# Recognizing the loops and exposed strand of BamB

An exposed strand poses a double problem: its backbone needs hydrogen-bond partners, while the apolar and charged side chains around it need compatible neighbors. Such a site occurs on the target here, outer membrane protein assembly factor BamB from Chitinibacteraceae.

Target sequence: MRVLRNILLLAALGLTACSSISNIPDPSPLPALSKNSHAKVRWNSSIGNDTQYRFQPAFFGDDVAVVGGNSAVALLDRKTGKAKWQVKLPQPVAGGIGVGTNLVAVGSLKGDVIALDLATGKTLWTAQTSSEVIASPVIERGFVVVRSIDGKVSAYSADKGELKWVYQRPQPALQLRNYAPPVAADGIVYIGQAAGRLTALAVNDGRVLWEAPIALPRGASELERVTDIVSPPVVFADMVCAVAYQGRVACISTQNGSLVWTREVSSWAGLGIDESHVYVTDVKGHIYAFERSTGRSVWKQDKLAYRFVSAPAVLGNQVVVGDLEGYLHYLDPEDGSLVGQQATDGSRIYIAPQSVGSEALVQTRKGSLYLLGAQ

Starting 71-residue minibinder: MELSVDVKKKRLYIKDGDREFIVNLQPYGPSELVLLGEPEVDILATPIHNEKGELIKYEVKTKKRRRYRRR

Predicted complex (target, then binder):
């Protein structure tokens, strides 16, 4: 039942009067710590209500863009957490948030792409793509780039919402539901795709720069394993890394798509990266560190099994993950030891804390927002 | 659409007209799937364990999505 509670906006299962217990295994108990070293909460705030969507807040300079349940969108002051503006959109917003120089962007269950003026929150334009947009748009070099659930990638001009290019490959008909946003860096958009493909597109025209298989398919049939990339790729320097469900983690040269290294691991939650390591949360909630340059195994943390652990984020000299009960767990990046634990509002943290410099944003399922400062 | 589960193999079998699919399911967390087509179908497979922590079944739910796609 705990797993069902986590998916639970399925209120249809909330009233089991049955004497039989739904015996989904309990998550690992909270580890005991001898010392508790965790980030400082600089402020907390809230946006919207309880939601099943995988909204992620985004930094932009001295601002924080946020989206929450009930289609609530806001821009907050980064120092105080106070809203500069907040709106409620009439569309059923399910993806967000992208932020750029003059706008924020969100996606809807109806395929809407909605751009709001960064300064005022007023709608600048709307556009339409072919299927649900449940992944955050990314804004890069005057383009709003959107992936819809059918695997289509569409780019719109940031100023007018005019469709500029479309990229789509034949997709397996059966896929994991994919919340992963496109990731942009240096004029390149990286897309984790079904069947274990990582694609690099030029942002200006959607031209394929390279494509790399992260997981090698077994055969050509839709009767094979699903090996989708359902977490965002991570970029560090000239390297981009991705992980596939029922596949592997791989790191690839951004310049030409050449494989640098690969390791066997299955992940929904995804990756974190810093200069020294790639961190991976696997499907059981175990956390691995691999040396970034070689893929050599460095450590494994297995004390958080079955807690539905988020992808790792780097915050100062710590690695941080969230879990199904709204706890943040802090790990030593060199040996993976648990060094800190911090409660939030008790609701699931779906996605990695979003880090910039010595700060990270956390958004919970209930719509609580925390700005964390590294100690 | 016909759905069946082999609990020992942790596999979901889907037959949708002439299309057939097999997918490996997670034993300790839900599997969220999309079957592309007209209509597009969301599929949620939730593992259920007994009091000893042994996997005993999957509850599988489907939801057809409304036709809001535009071309």
């Amino acid at each position: 039942m705990r797993v069902l509670r986590n998916i639970l906006l399925l209120a249809a299962l909330g009233l089991t009067a049955c004497s039989s217990i739904s015996n989904i295994p309990d998550p690992s108990p909270l580890p005991a710590l001898s010392k508790n070293s965790h980030a400082k909460v600089r402020w907390n705030s809230s946006i919207g209500n309880d939601t099943q969507y995988r909204f992620q807040p985004a930094f932009f300079g001295d601002d924080v863009a946020v989206v929450g349940g009930n289609s609530a969108v806001a821009l907050l002051d980064r120092k105080t957490g106070k809203a500069k503006w907040q709106v409620k959109l009439p569309q059923p917003v399910a993806g967000g948030i992208g932020v750029g120089t003059n706008l924020v962007a969100v996606g809807s269950l109806k395929g809407d792409v909605i751009a709001l003026d960064l300064a005022t929150g007023k709608t600048l334009w709307t556009a339409q793509t072919s299927s649900e947009v449940i992944a955050s748009p990314v804004i890069e070099r005057g383009f709003v780039v959107v992936r819809s659930i059918d695997g289509k990638v569409s780019a719109y001009s940031a100023d007018k919402g005019e469709l500029k290019w479309v990229y789509q490959r034949p997709q397996p008909a059966l896929q994991l539901r994919n919340y992963a946003p496109p990731v942009a860096a240096d004029g390149i958009v990286y897309i984790g795709q079904a069947a274990g493909r990582l694609t690099a597109l030029a942002v200006n025209d959607g031209r394929v720069l390279w494509e790399a298989p992260i997981a090698l398919p077994r055969g050509a049939s839709e009767l094979e394993r699903v090996t989708d990339i359902v977490s965002p790729p991570v970029v560090f320097a000239d390297m981009v890394c991705a992980v596939a469900y029922q596949g592997r983690v791989a790191c690839i040269s951004t310049q030409n798509g050449s494989l640098v290294w690969t390791r066997e691991v299955s992940s929904w939650a995804g990756l974190g990266i810093d200069e020294s390591h790639v961190y991976v949360t696997d499907v059981k909630g175990h956390i691995y560190a691999f040396e970034r340059s070689t893929g050599r195994s460095v450590w494994k943390q297995d004390k958080l099994a079955y807690r539905f652990v988020s992808a790792p984020a780097v915050l100062g000299n710590q690695v941080v993950v969230g879990d199904l009960e709204g706890y943040l767990h802090y790990l030593d990046p060199e040996d993976g030891s648990l060094v800190g634990q911090q409660a939030t509002d008790g609701s699931r943290i779906y996605i990695a804390p979003q880090s910039v410099g010595s700060e990270a944003l956390v958004q919970t399922r209930k719509g609580s927002l925390y700005l964390l400062g590294a100690q | 659409m016909e759905l069946s589960v082999d609990v020992k193999k942790k596999r979901l079998y889907i037959k949708d007209g002439d299309r057939e699919f097999i997918v490996n399911l997670q034993p300790y967390g839900p599997s969220e799937l999309v079957l592309l087509g007209e209509p597009e179908v969301d599929i949620l497979a939730t593992p259920i364990h007994n009091e000893k922590g042994e996997l005993i079944k999957y509850e599988v739910k489907t939801k057809k999505r409304r036709r809001y796609r535009r071309r």

All structures and outcomes are computed predictions, not measurements. Each mutant is made from, and compared with, the template, meaning the best design so far. Mutated positions belong to the binder, and the residues they contact belong to BamB.

## The paired strand and its flanks

In p.Val34Ile + p.Thr46Arg, the original valine rests against BamB Ile149 and Arg177 and pairs its backbone with Gln175; Thr46 has no stable partner. Put simply, the mutant is predicted to stick far less tightly. No reliable binding geometry emerges, so crowding at position 34 is only a conjecture.

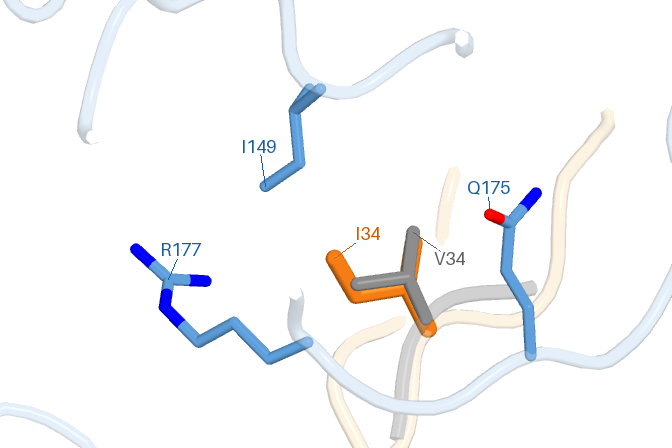
The p.Val34Ile site, with the old side chain gray, the new one orange, and target Ile149, Gln175 and Arg177 blue. In every panel, a dashed line is a polar contact in that particular model; the text goes by what most predictions agree on, which may be fewer bonds.

The pair p.Pro30Met + p.Leu35Met replaces a proline touching BamB Phe308 and a leucine touching Ala173 and Leu174. In the model, this looks like a far worse binder. Its placement is uncertain; flexible methionines may define the loop and strand less well.

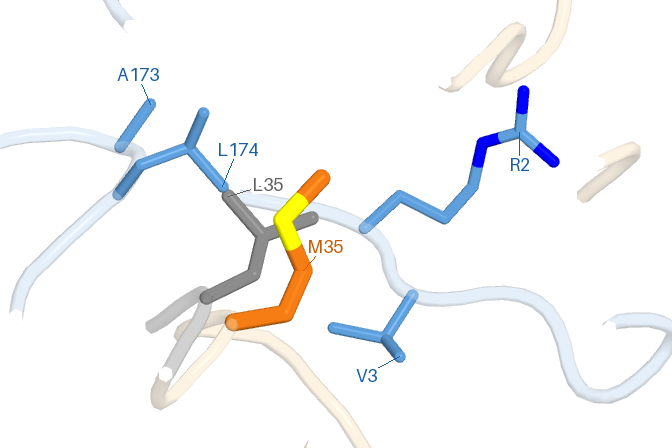
The p.Leu35Met site beside target Ala173 and Leu174.

Mutant p.Phe21Thr + p.Leu33Thr + p.Val34Pro + p.Glu40Leu alters three apolar contacts along BamB Ala173 to Arg177, plus Glu40's hydrogen bond to Ser131. Relative to the template, predicted association is much weaker. No dependable complex results, plausibly in part because proline lacks the amide hydrogen used in strand pairing.

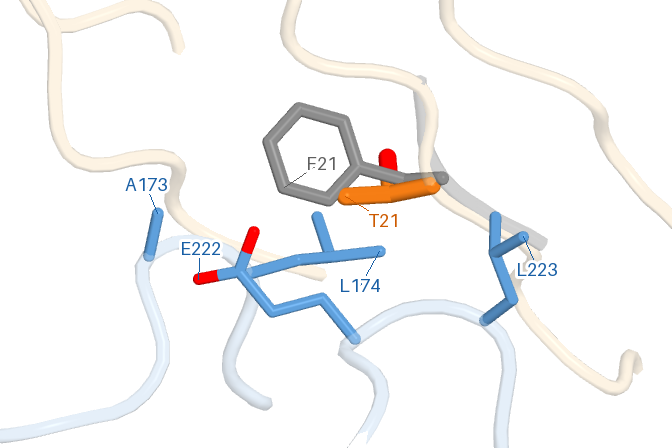
Mutation p.Phe21Thr, overlaid on the earlier pose, near target Ala173 and Leu174.

With p.Tyr28Gly + p.His49Ile, the binder gives up rings that lie against BamB Tyr306 and against Ile24 and Pro25, respectively. It is expected to stick far less tightly. The model cannot place it with confidence, perhaps because both flanking contacts change at once.

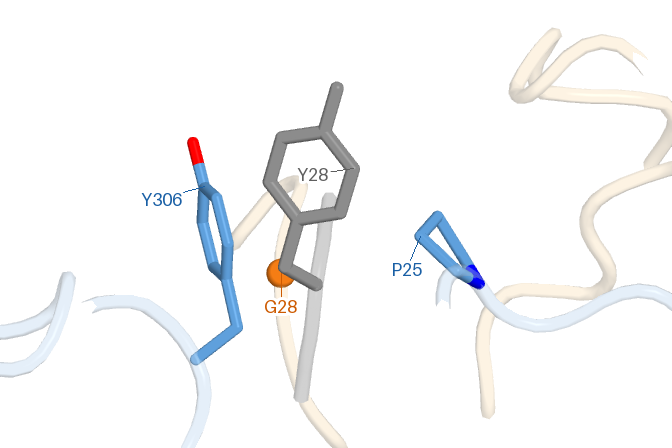
Mutation p.Tyr28Gly, overlaid on the earlier pose, near target Pro25 and Tyr306.

## The rim and the binder's tail

In p.Ile22Thr + p.Arg66Phe, the isoleucine only grazes BamB Leu223 and Glu224, and the arginine has no lasting contact. This mutant looks like a better binder in the prediction and becomes the template. The contacts do not explain why: Thr22 merely brushes Glu224, and Phe66 has no regular partner.

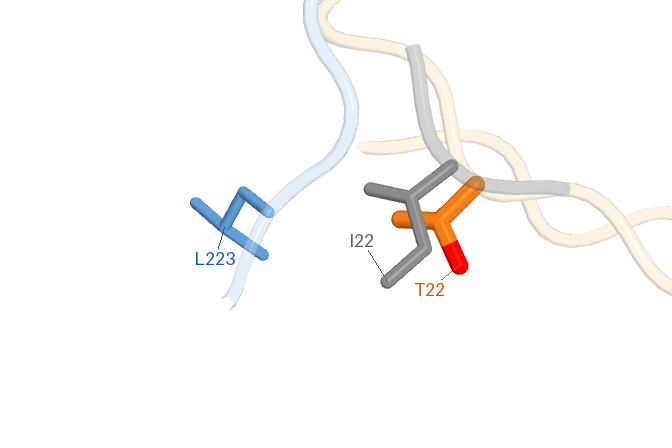
The p.Ile22Thr site beside target Leu223.

Of the residues replaced in p.Leu3Val + p.Lys57Glu + p.Arg65His + p.Tyr68Arg, only Arg65 steadily engages BamB, forming a salt bridge with Glu132 while lying near the like-charged Arg177. Computed association strengthens, and all four mutations are carried forward. His65 hydrogen-bonds to Glu132, Arg68 bonds to the Ser130 backbone, and binder Phe66 now meets Leu109 and Lys110. Reduced repulsion and a better-seated tail may both contribute.

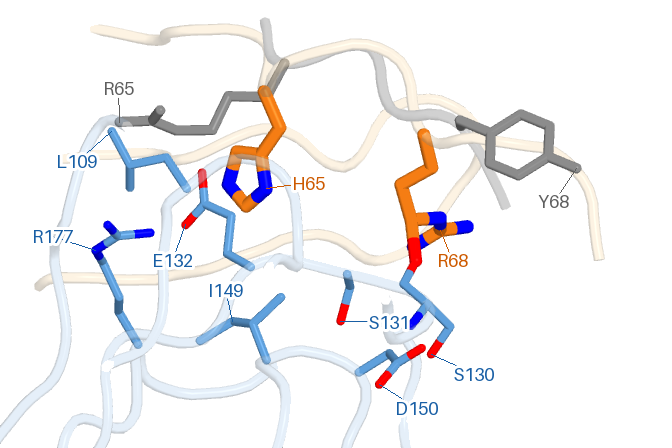
Mutations p.Arg65His + p.Tyr68Arg near target Ser130, Ser131, Glu132 and Arg177.

## The apolar patch and its charged border

Mutant p.Leu35Ala + p.Leu36Ala trims leucines that together cover BamB Ala173, Leu174 and Asp150. Put simply, it is predicted to hold far less tightly. No trustworthy pose remains, which suggests that two methyl groups bury too little surface.

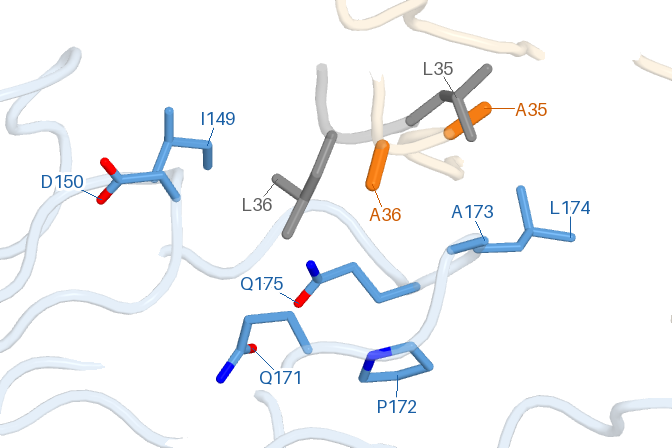
Mutations p.Leu35Ala + p.Leu36Ala near target Asp150, Ala173 and Leu174.

In p.Phe21Asn + p.Thr22Arg + p.Asp42Trp + p.His65Tyr, the old Phe21 covers BamB Ala173 and Leu174, Thr22 by now pairs with the Glu224 backbone, Asp42 forms a salt bridge with Arg177, and His65 bonds to Glu132. The modelled mutant looks like a far worse binder. Arg22 gains a salt bridge to Glu224 and both new rings reach Leu109, but Asn21 retains only Leu174. The gains apparently cannot repay the lost apolar cover and Arg177 pairing.

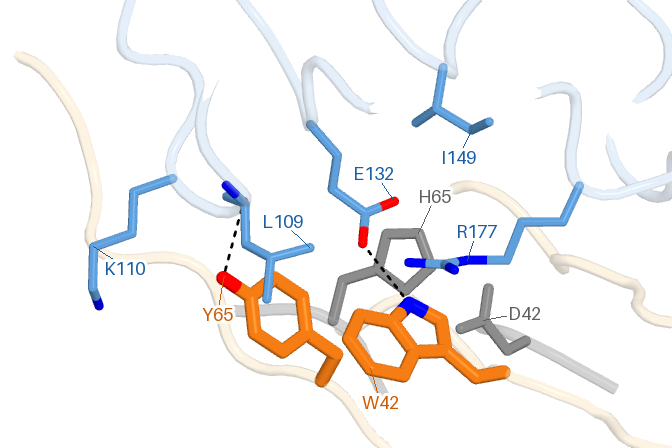
Mutations p.Asp42Trp + p.His65Tyr near target Leu109, Glu132 and Arg177.

The pair p.Glu40Ile + p.His65Leu removes a carboxylate near BamB Asp150 and a hydrogen bond to Glu132. Predicted association strengthens, making this the new template. Ile40 only skims the target, while Leu65 lies against Glu132. Relief of repulsion between acids is a likely contributor, although neither mutation is tested alone.

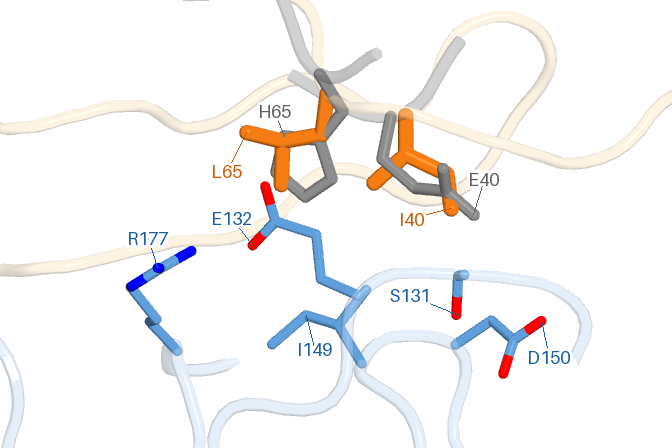
Mutations p.Glu40Ile + p.His65Leu near target Glu132, Ile149 and Asp150.

In p.Leu36Pro + p.Glu57Lys, the leucine touches BamB Asp150 and Gln171 and shares a backbone hydrogen bond with Ala173; Glu57 has no stable partner. The binder is expected to stick far less tightly. Pro36 touches Ala173 and Gln175 without that bond, and binder Leu33 leaves target Leu176, suggesting a disturbed strand pairing.

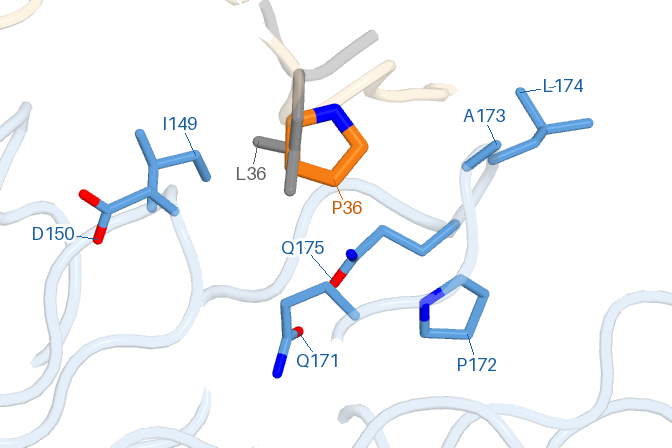
The p.Leu36Pro site near target Asp150, Ala173 and Gln175.

## Outer contacts

Mutant p.Arg11Val + p.Arg68Leu replaces one arginine lying on BamB Leu223 and another that touches Gln128 and pairs with the Ser130 backbone. It looks like a far worse binder in the model. The binder shifts, Val11 loses its contact, and Leu68 stays against the target without the backbone bond. Long, basic side chains may help to seat these edges.

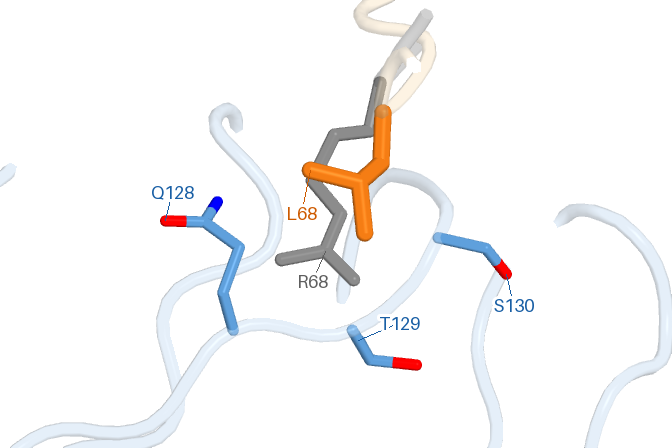
The p.Arg68Leu site beside target Gln128, Thr129 and Ser130.

The pair p.Arg11Ile + p.Phe21Asn changes the same contact with BamB Leu223 and the ring over Ala173 and Leu174. Relative to the template, computed association weakens. Ile11 still reaches Leu223, but Asn21 again loses Ala173, so a small polar amide seems a poor cover for this patch.

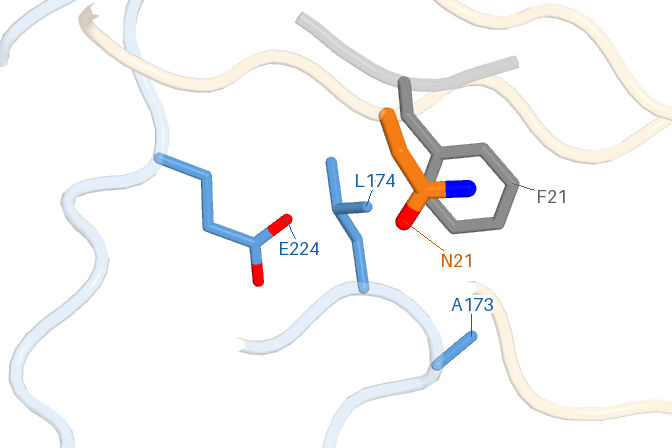
The p.Phe21Asn site near target Ala173, Leu174 and Glu224.

In p.Glu57Lys + p.Phe66Arg, two positions revert: Glu57, which lacks a steady contact, and Phe66, now against BamB Lys110 and Ser131. Put simply, predicted binding is less tight. Neither new residue engages the target, and arginine may be unwelcome beside the positive Lys110.

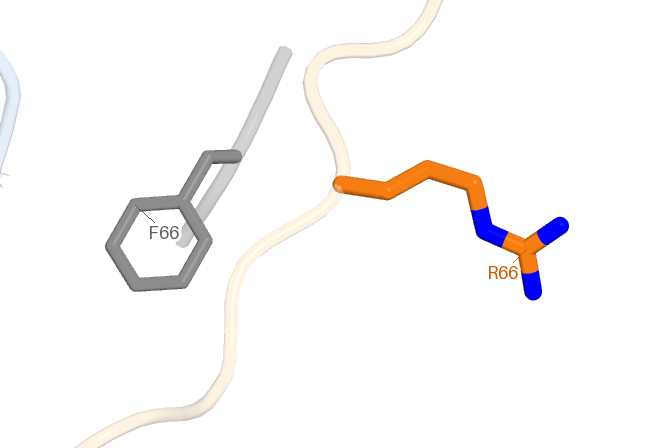
Mutation p.Phe66Arg, with the old binder overlaid on the new pose and no target residue close enough to draw.

## Along the paired strand

Mutant p.Tyr28Leu + p.Val34Met + p.Leu36Pro + p.Arg67Ser changes a ring on BamB Lys284 and Tyr306, the backbone partners of Gln175 and Ala173, and an arginine grazing Ser130 and Asp150. It looks like a far worse binder in the prediction. No reliable complex emerges; Pro36 is again a suspect, though its share cannot be separated.

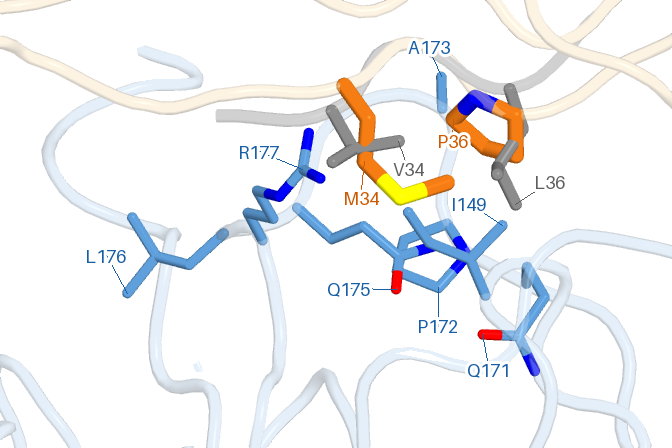
Mutations p.Val34Met + p.Leu36Pro near target Ile149, Ala173, Gln175 and Arg177.

In p.Arg19Trp + p.Phe21Tyr + p.Glu32Phe + p.Ile48Leu, the glutamate forms a salt bridge with BamB Arg54 and a hydrogen bond with Tyr179. Phe21 covers the apolar patch, while Arg19 and Ile48 make only glancing contacts. Modelled association is much weaker than the template's. Tyr21 preserves the cover, and Phe32 keeps a backbone bond to Arg177 but loses both polar side-chain interactions, probably the main cost.

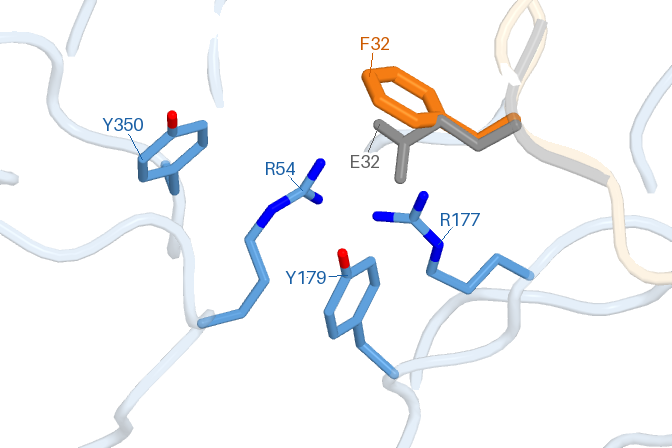
The p.Glu32Phe site among target Arg54, Arg177, Tyr179 and Tyr350.

In p.Leu35Val + p.Ile48His + p.Glu57Ser + p.Arg68Lys, Leu35 lies on BamB Ala173 and Leu174, Ile48 brushes Ser22 and Asn23, Glu57 has no partner, and Arg68 meets Gln128 and Ser130. The mutant is predicted to stick about as before, so the template stays. Val35 makes lighter contact, His48 rests on Asn23, and Lys68 keeps the Ser130 backbone bond. Small gains and losses may cancel.

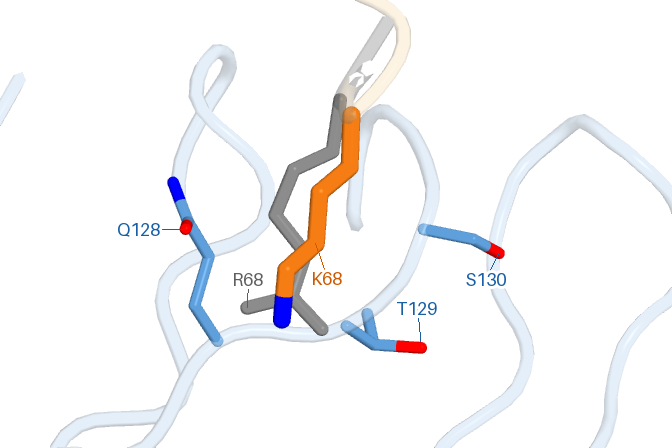
The p.Arg68Lys site beside target Gln128, Thr129 and Ser130.

## The whole interface

The best design carries p.Leu3Val + p.Ile22Thr + p.Glu40Ile + p.Lys57Glu + p.Arg65Leu + p.Arg66Phe + p.Tyr68Arg and is predicted to bind far better than the starting design.

Its sequence: MEVSVDVKKKRLYIKDGDREFTVNLQPYGPSELVLLGEPIVDILATPIHNEKGELIEYEVKTKKLFRRRRR

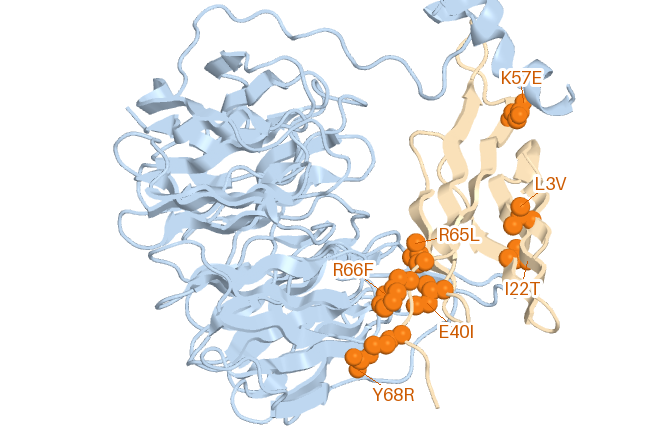
The final complex, with the target pale blue, the binder pale orange, and side chains that differ from the start as orange spheres.

Because every mutant combines mutations, preferences at single positions are inferences. The predictions favor a binder whose residues 32 to 36 pair with the backbone of BamB Ala173 to Arg177. This stretch suits a carboxylate at 32, facing target Arg54 and Tyr179, followed by branched apolar side chains, with valine apparently tolerated at 35. An aromatic ring at binder position 21 covers target Ala173 and Leu174.

Around this core, the predictions favor binder Asp42 opposite target Arg177, uncharged residues at 40 and 65, phenylalanine at 66, and arginine or lysine at 68. They disfavor proline at 34 or 36, trimming both 35 and 36 to alanine, trading salt bridges at 32 or 42 for aromatic bulk, and placing like charges beside target Asp150 or Arg177.